Fitting an antibody to a DUF2218 protein

An arginine stood out at this site, its long, positively charged side chain following a histidine at the end of a helix. It belonged to the target, a DUF2218 domain-containing protein from Actinoalloteichus, and the binder was an antibody Fv.

Target sequence: MTELISDHGGHESRAFVPTHRAARYAKQLTNHFGHRVDAEWHEPVGTVRFGEGGVAVLTAEEGGLRMVATAPGSEGLATVERVVGDHLLKFATQDELRVEWVRTP

Starting design: VH: EVQLQQSGPELVKPGASVKMSCKASGYIDDMDETHWVKQKPGQGLEWIGFIDTDPIMFKYNEKFKGKATLTSDKSSSTAYMELSSLTSKDSAVYYCARFVWGPNSRLYWGQGTTLTVSS VL: DVLMTQTPLSLPVSLGDQASISCRSSQSLVDSEGDTWLEWYLQKPGQSPKLLIYKASNRASGVPDRFSGSGSGTDFTLKISRVEAEDLGVYYCFQVVKVPLTFGGGTKLEIK

Modelled complex:
């Protein structure tokens, strides 16, 4: 576990958000970010690249949305977590979603 | 309604740097971005770059990398642009423009800051 | 980058005439949600650009109904049904669908 973190360009965090609209939210988030940063949607996965600031991978799974954030440092990771989480909550006006990020050791 | 107030005109010597500001008031959205645009007298518009209130989201026009540095201060709702190593080619009006995402997504423009670089 | 080509460069008119300005983009300005991210602006000397039309066809608040925008995809038109003196100046189309933001070269609306 510890040695794998250094190969990924830094730090990693994961969240799983229960929802029956996982595919809709993943696609919507990915396409929104694609207006300004490099983002690709290939169902069921969206990938959002914030340049050197980090990456978010959004996967629509049965029962929910899996989000994986990576960044070179802990502060950058916190920023990716906040940006992605806040945008999801903004789009999810019909759901009461809760995003809990768990840092990967 | 979003209103942008830019800092006043600048008269500077070649080789100096200048930092200009763009303060927003009115409606504020987490998904707001500040874009910077250059316009020389009688000429069209040239995009410099943008920075978000969360600065992980930014991009520069390649032409302005090394010339312009964009920053933002969320607590004061103010975005900044610093231009370095000034030459007469940098004399222009510089606009900030805030892009507000939402049902009426559009750009909101500041009044412009005139920069004159003179020996 | 999205290239924006604007025609004509100059458009001489008489007051009361209809005016029509064309803008063409090198790529579609329609996003995955179906919105078209084209804006039309009027700029007068010494002033910032003033928004007329956003999302290709929506008039901004306070813009008279003699202004209308149409088109989608890559071809767009701004029409002024009856030109008034306050309409004179340089018109620009802007694409805001992706960065770098890009702008048409401008159309000067002027009296014959």
């Amino acid at each position: 576990m510890t040695e794998l973190i250094s190969d990924h360009g830094g730090h990693e965090s994961r969240a799983f958000v229960p929802t029956h609209r996982a595919a809709r939210y993943a696609k919507q988030l990915t396409n929104h970010f694609g207006h300004r940063v490099d983002a690709e949607w290939h169902e069921p996965v969206g990938t959002v690249r914030f340049g050197e600031g980090g990456v978010a991978v959004l996967t629509a799974e049965e029962g929910g949305l899996r989000m994986v954030a990576t960044a070179p440092g802990s502060e950058g990771l916190a920023t990716v977590e906040r940006v992605v989480g806040d945008h999801l909550l903004k789009f999810a006006t019909q759901d009461e979603l809760r995003v809990e990020w768990v840092r990967t050791p | 309604e979003v209103q942008l107030q830019q800092s006043g005109p600048e008269l500077v010597k070649p080789g100096a740097s200048v930092k200009m500001s763009c303060k927003a008031s009115g409606y504020i959205d987490d998904m707001d971005e500040t874009h910077w645009v250059k316009q020389k007298p009688g000429q069209g518009l040239e995009w410099i770059g943008f920075i978000d209130t969360d600065p992980i989201m930014f991009k520069y026009n390649e032409k302005f990398k090394g010339k312009a540095t964009l920053t933002s201060d969320k607590s004061s709702s103010t975005a900044y642009m610093e231009l370095s190593s000034l030459t007469s080619k940098d004399s222009a009006v510089y606009y900030c423009a805030r892009f507000v995402w939402g049902p009426n997504s559009r750009l909101y423009w500041g009044q412009g800051t005139t920069l004159t670089v003179s020996s | 980058d999205v290239l924006m080509t604007q025609t004509p460069l100059s458009l001489p008119v008489s007051l009361g005439d209809q005016a029509s300005i064309s803008c063409r983009s090198s790529q579609s300005l329609v996003d995955s949600e179906g919105d078209t991210w084209l804006e039309w602006y009027l700029q007068k000397p010494g002033q910032s650009p003033k928004l007329l039309i956003y999302k290709a066809s929506n008039r901004a608040s306070g813009v008279p109904d003699r202004f209308s925008g149409s088109g989608s995809g890559t071809d767009f038109t701004l029409k002024i049904s009856r030109v008034e003196a306050e309409d004179l100046g340089v018109y620009y189309c802007f694409q805001v669908v992706k960065v770098p933001l890009t702008f048409g070269g401008g159309t000067k609306l002027e009296i014959k």

Every structure here was modelled, and every verdict on binding came from a computed assessment of the interface, not from a measurement. Residues are numbered sequentially along each chain, without a standard antibody scheme.

At the start, that arginine, target R36, formed a salt bridge with heavy-chain E33 and lay against heavy-chain F50 and W101 and light-chain V99. Its neighbours H35 and N31 met the light-chain loops. Heavy-chain CDR-H2 covered a greasy patch around target F33, F50, V80 and V83, while CDR-H1 reached target H87 and K90. Each round altered the working design, meaning the best one so far.

Round 1 tried heavy-chain D29W, and predicted binding was about the same. The CDR-H1 aspartate had formed a salt bridge with target K90, whereas the tryptophan found no lasting partner. That bridge may have been worth little, as is common for exposed charge pairs. The starting design stayed in place.

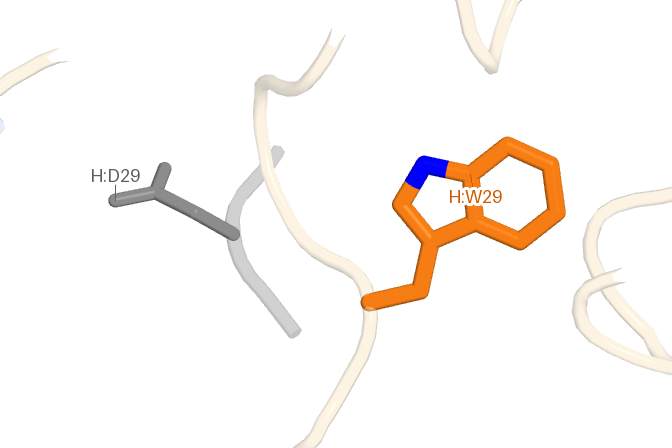
Heavy-chain D29W, with the old binder laid onto the new pose, the old side chain gray and the new one orange; target residues, blue in these close-ups, are too distant to appear. In every panel, a dashed line is a polar contact in that particular model; the text counts only contacts that most of the models share.

With light-chain V97I/V99G in round 2, predicted affinity was lower. In CDR-L3, isoleucine kept the backbone hydrogen bond from position 97 to target H35, but glycine gave up the valine's contact with target R36 and only grazed H35. Removing that side chain was a plausible cause, although the paired swaps could not be separated.

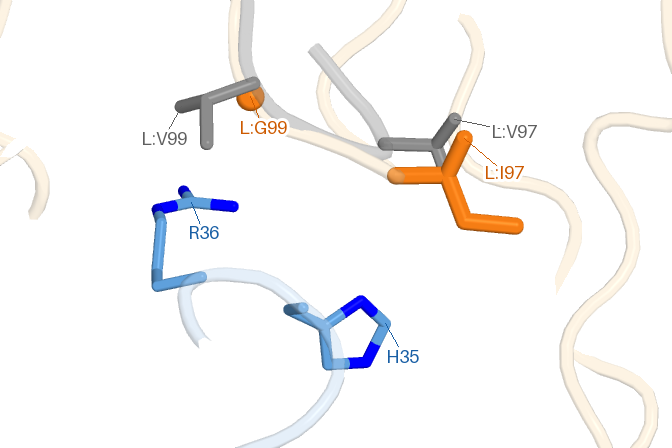
Light-chain V97I/V99G beside target H35 and R36.

Round 3 brought light-chain S32Q/V99Y and much weaker predicted binding. S32 in CDR-L1 had hydrogen-bonded to target N31, and V99 had rested against target R36. The variant could not be placed reliably, so its contacts were unknown. Both replacements were larger, making crowding a possibility.

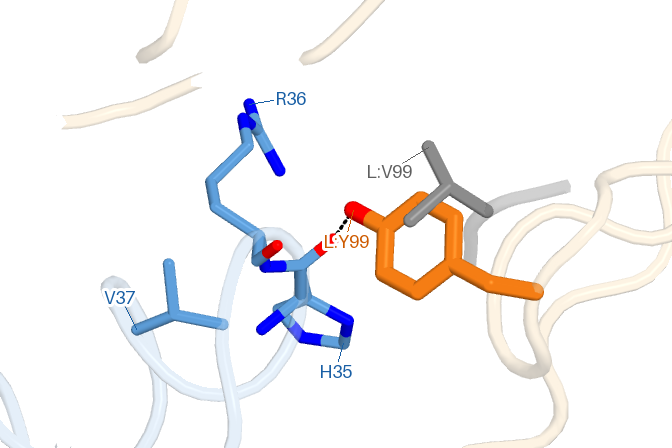
Light-chain V99Y with target H35, R36 and V37.

The predicted effect of heavy-chain F99V, in round 4, was strongly negative. This CDR-H3 phenylalanine had only brushed target R36, yet with valine there, heavy-chain W101 lost its packing on target H35 and light-chain V96 lost its backbone hydrogen bond to R36. The ring probably supported the surrounding loops. A residue can matter while hardly meeting the target.

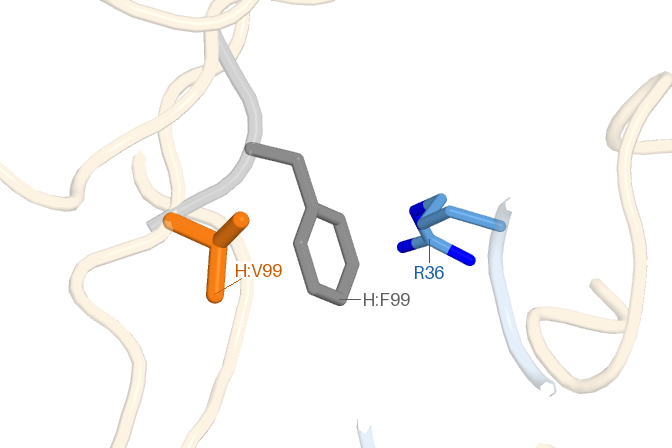
Heavy-chain F99V near target R36.

Round 5 tested light-chain E33Y, for which predicted affinity fell. The CDR-L1 glutamate had skimmed target N31. Tyrosine lay against target Q28 and hydrogen-bonded to its backbone, but light-chain S32 stopped packing on N31. The new contacts may have come at the expense of the loop's existing fit.

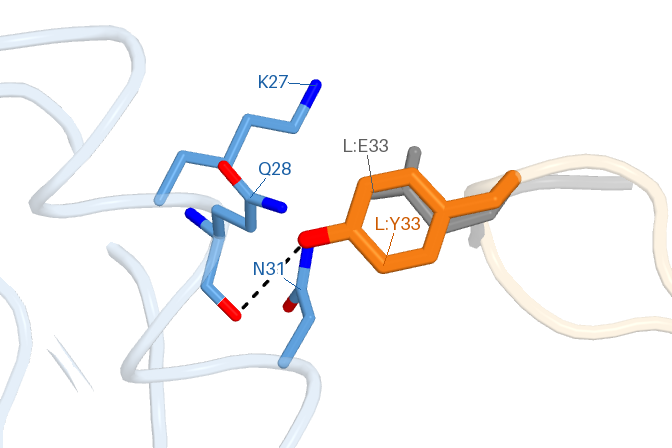
Light-chain E33Y with target K27, Q28 and N31.

Light-chain V97H followed in round 6, and predicted binding was stronger. Valine had held target H35 through its backbone alone. Histidine kept that bond and added packing and further hydrogen bonding to H35, as a flat ring with polar nitrogens can. Light-chain D31 and S32 also gained hydrogen bonds to target N31, suggesting that the neighbouring loop had settled more closely. This became the working design.

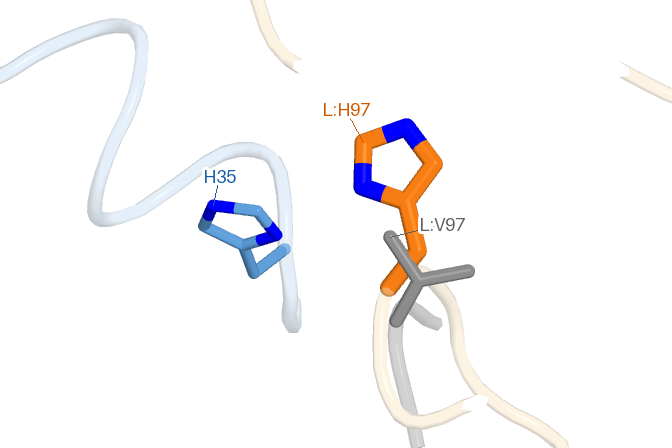
Light-chain V97H against target H35.

In round 7, heavy-chain M31I/light-chain V99P had a negative predicted effect. Isoleucine retained the methionine's contacts with target H87 and K90 and also reached D86, while proline still met target R36. The contacts did not explain the decline, though proline may have constrained CDR-L3 unfavorably. Neither swap was kept.

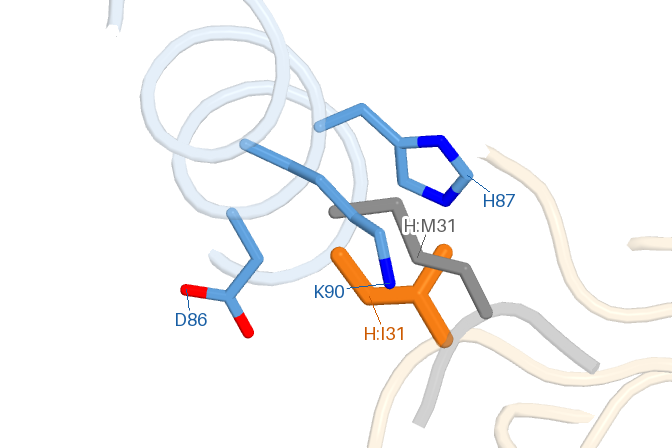
Heavy-chain M31I with target D86, H87 and K90.

Heavy-chain I56V left predicted affinity essentially unchanged in round 8. The shorter CDR-H2 side chain still touched target F50, T79 and V83 but no longer reached V80, and heavy-chain M57 picked up target V37. This largely nonpolar patch seemed to tolerate a small trim. The working design kept its isoleucine.

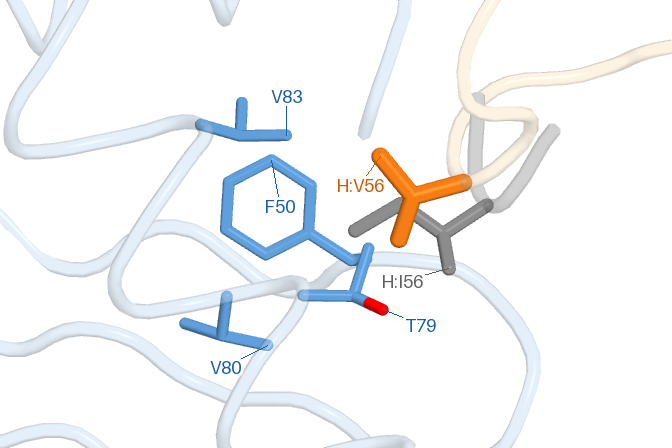
Heavy-chain I56V among target F50, T79, V80 and V83.

For light-chain V99Y/L101E, in round 9, predicted binding was far weaker. V99 had packed against target R36, with L101 at its fringe, and no trustworthy arrangement emerged after the swaps. An acid near an arginine might look attractive, but it could also have disrupted nonpolar packing. Tyrosine at 99 had now appeared in two large setbacks, which cast suspicion on it without isolating it.

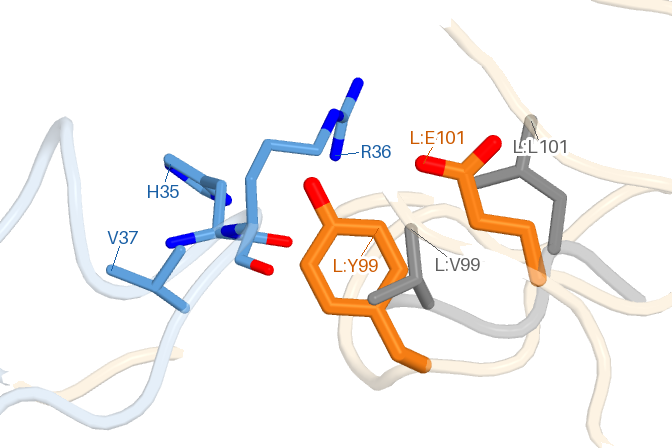
Light-chain V99Y/L101E, laid onto the earlier design's pose, with target H35, R36 and V37.

Round 10 made the swap heavy-chain W101H, and predicted affinity dropped sharply. The CDR-H3 tryptophan had spanned target H32, H35 and R36, whereas histidine only grazed H32 and K90. Light-chain D31 also lost its hydrogen bonds to target N31 and H35. A smaller, more polar ring apparently could not replace the broad indole surface.

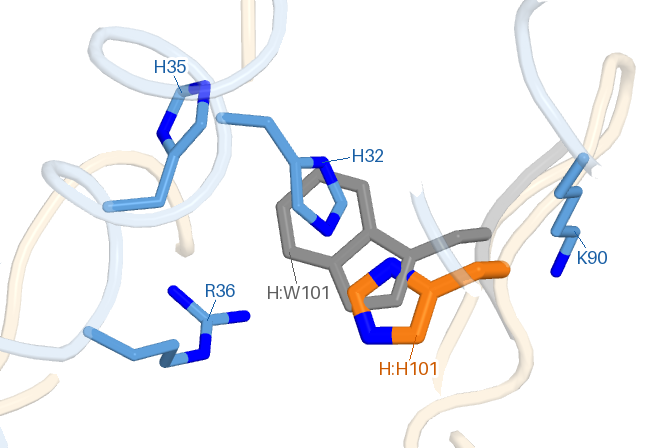
Heavy-chain W101H with target H32, H35, R36 and K90.

Heavy-chain I56L/light-chain S32L gave higher predicted affinity in round 11. Heavy-chain L56 kept the isoleucine's partners and extended to target G53. Light-chain L32 surrendered the serine's side-chain hydrogen bond to target N31, but preserved the backbone bond and packing there and reached target W41. Wider nonpolar coverage likely helped, though neither swap could be credited alone. Both entered the working design.

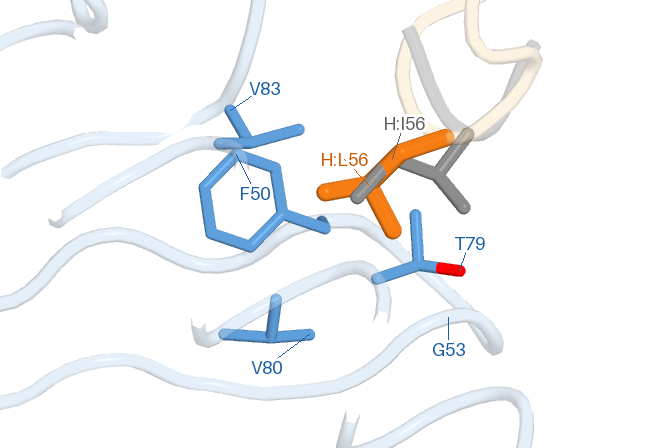
Heavy-chain I56L with target F50, G53, T79, V80 and V83.

Round 12 combined heavy-chain F99R/light-chain D31Q, with a strongly negative predicted effect. F99 had bordered target R36, and D31 had hydrogen-bonded to target N31 and H35. The variant's position on the target was too uncertain to read. Losing the supporting ring, adding positive charge near R36 or disturbing the aspartate's bonds could each have contributed.

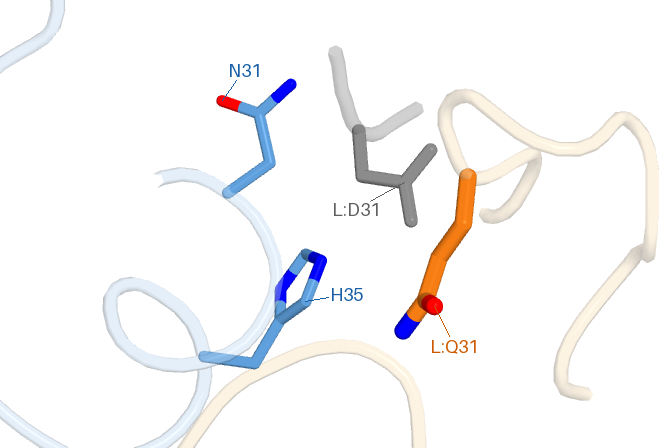
Light-chain D31Q with target N31 and H35.

Predicted binding was also much weaker with heavy-chain W101P in round 13. Proline made no persistent contact where tryptophan had covered target H32, H35 and R36. Together with the histidine result, this pointed to a need for a large aromatic face.

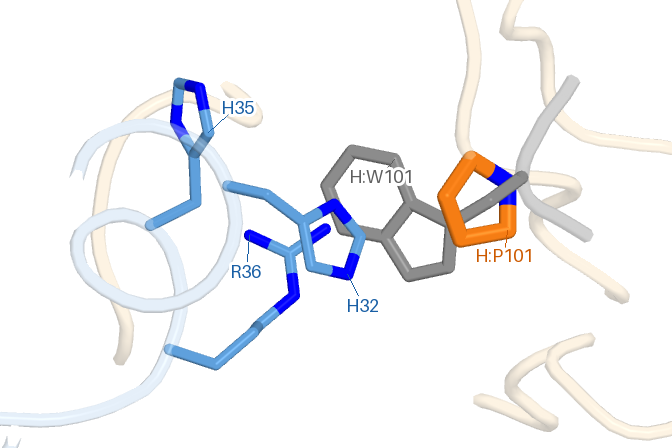
Heavy-chain W101P near target H32, H35 and R36.

In round 14, heavy-chain M31T/D54Y strengthened predicted binding. Threonine maintained contact with target H87 and K90. In CDR-H2, tyrosine traded the aspartate's salt bridge with target R82 for packing across R82, V83 and H87 and a hydrogen bond to D86. Heavy-chain W101 also gained a backbone hydrogen bond to target K90. A ring tipped with a hydroxyl plausibly suited this mixed helical surface, but the swaps were only tested together. Both were carried forward.

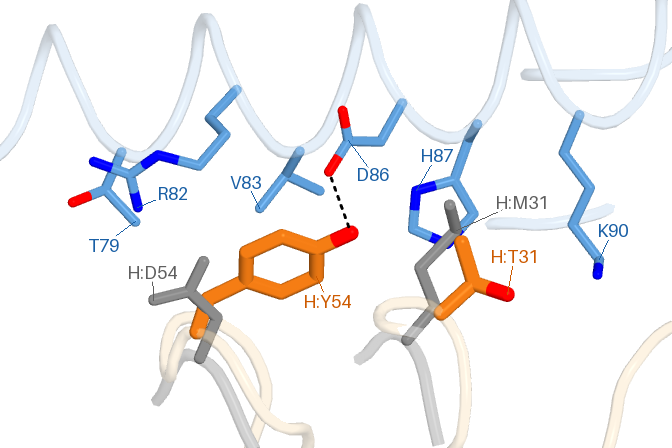
Heavy-chain D54Y and M31T with target T79, R82, V83, D86, H87 and K90.

Round 15 tried heavy-chain E33D/light-chain V96D, and predicted affinity was lower. The shorter heavy-chain acid still formed a salt bridge with target R36, but light-chain D96 lacked the valine's backbone hydrogen bond to it. Heavy-chain L56 also slipped away from target V80 and V83. Extra negative charge apparently did not make up for a shifted fit, and the pair was dropped.

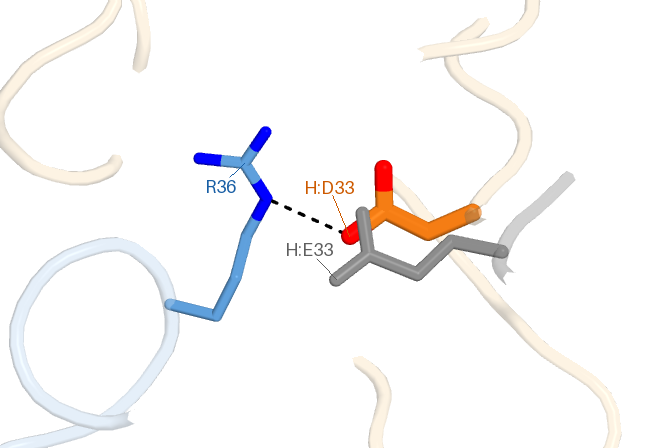
Heavy-chain E33D beside target R36.

The best design overall was the one from round 14, carrying heavy-chain M31T/I56L/D54Y and light-chain S32L/V97H. Its predicted binding was far stronger than at the start, and its interface was modelled with confidence.

Final design: VH: EVQLQQSGPELVKPGASVKMSCKASGYIDDTDETHWVKQKPGQGLEWIGFIDTYPLMFKYNEKFKGKATLTSDKSSSTAYMELSSLTSKDSAVYYCARFVWGPNSRLYWGQGTTLTVSS VL: DVLMTQTPLSLPVSLGDQASISCRSSQSLVDLEGDTWLEWYLQKPGQSPKLLIYKASNRASGVPDRFSGSGSGTDFTLKISRVEAEDLGVYYCFQVHKVPLTFGGGTKLEIK

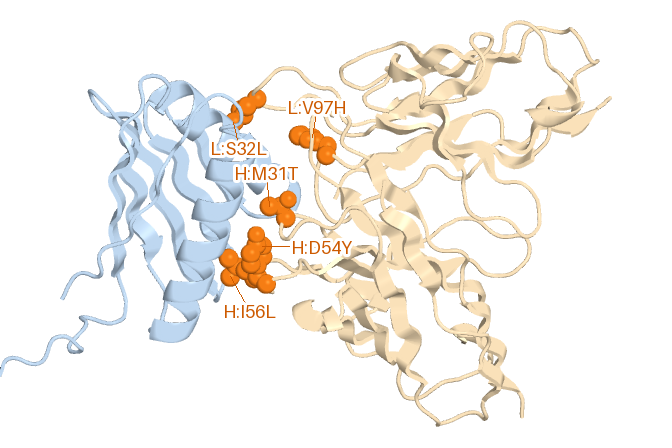
The whole final complex, with the target pale blue, the binder pale orange and side chains that differ from the start as orange spheres.

The predictions favored a binder built around target H35 and R36. That meant a broad tryptophan at heavy-chain 101, a supporting phenylalanine at heavy-chain 99, an acid at heavy-chain 33 and a hydrogen-bonding histidine at light-chain 97. They also favored keeping the compact valines at light-chain 96 and 99 and the aspartate at light-chain 31, although those were changed only in pairs. Farther out, paired swaps supported leucines at heavy-chain 56 and light-chain 32 to cover nonpolar surface, with tyrosine at heavy-chain 54 and threonine at heavy-chain 31 along the helix running from target R82 to K90. The changes to avoid, on these predictions, were shrinking the CDR-H3 aromatics, putting bulk at light-chain 99 or 33, and adding charge near R36 at the expense of packing and backbone hydrogen bonds.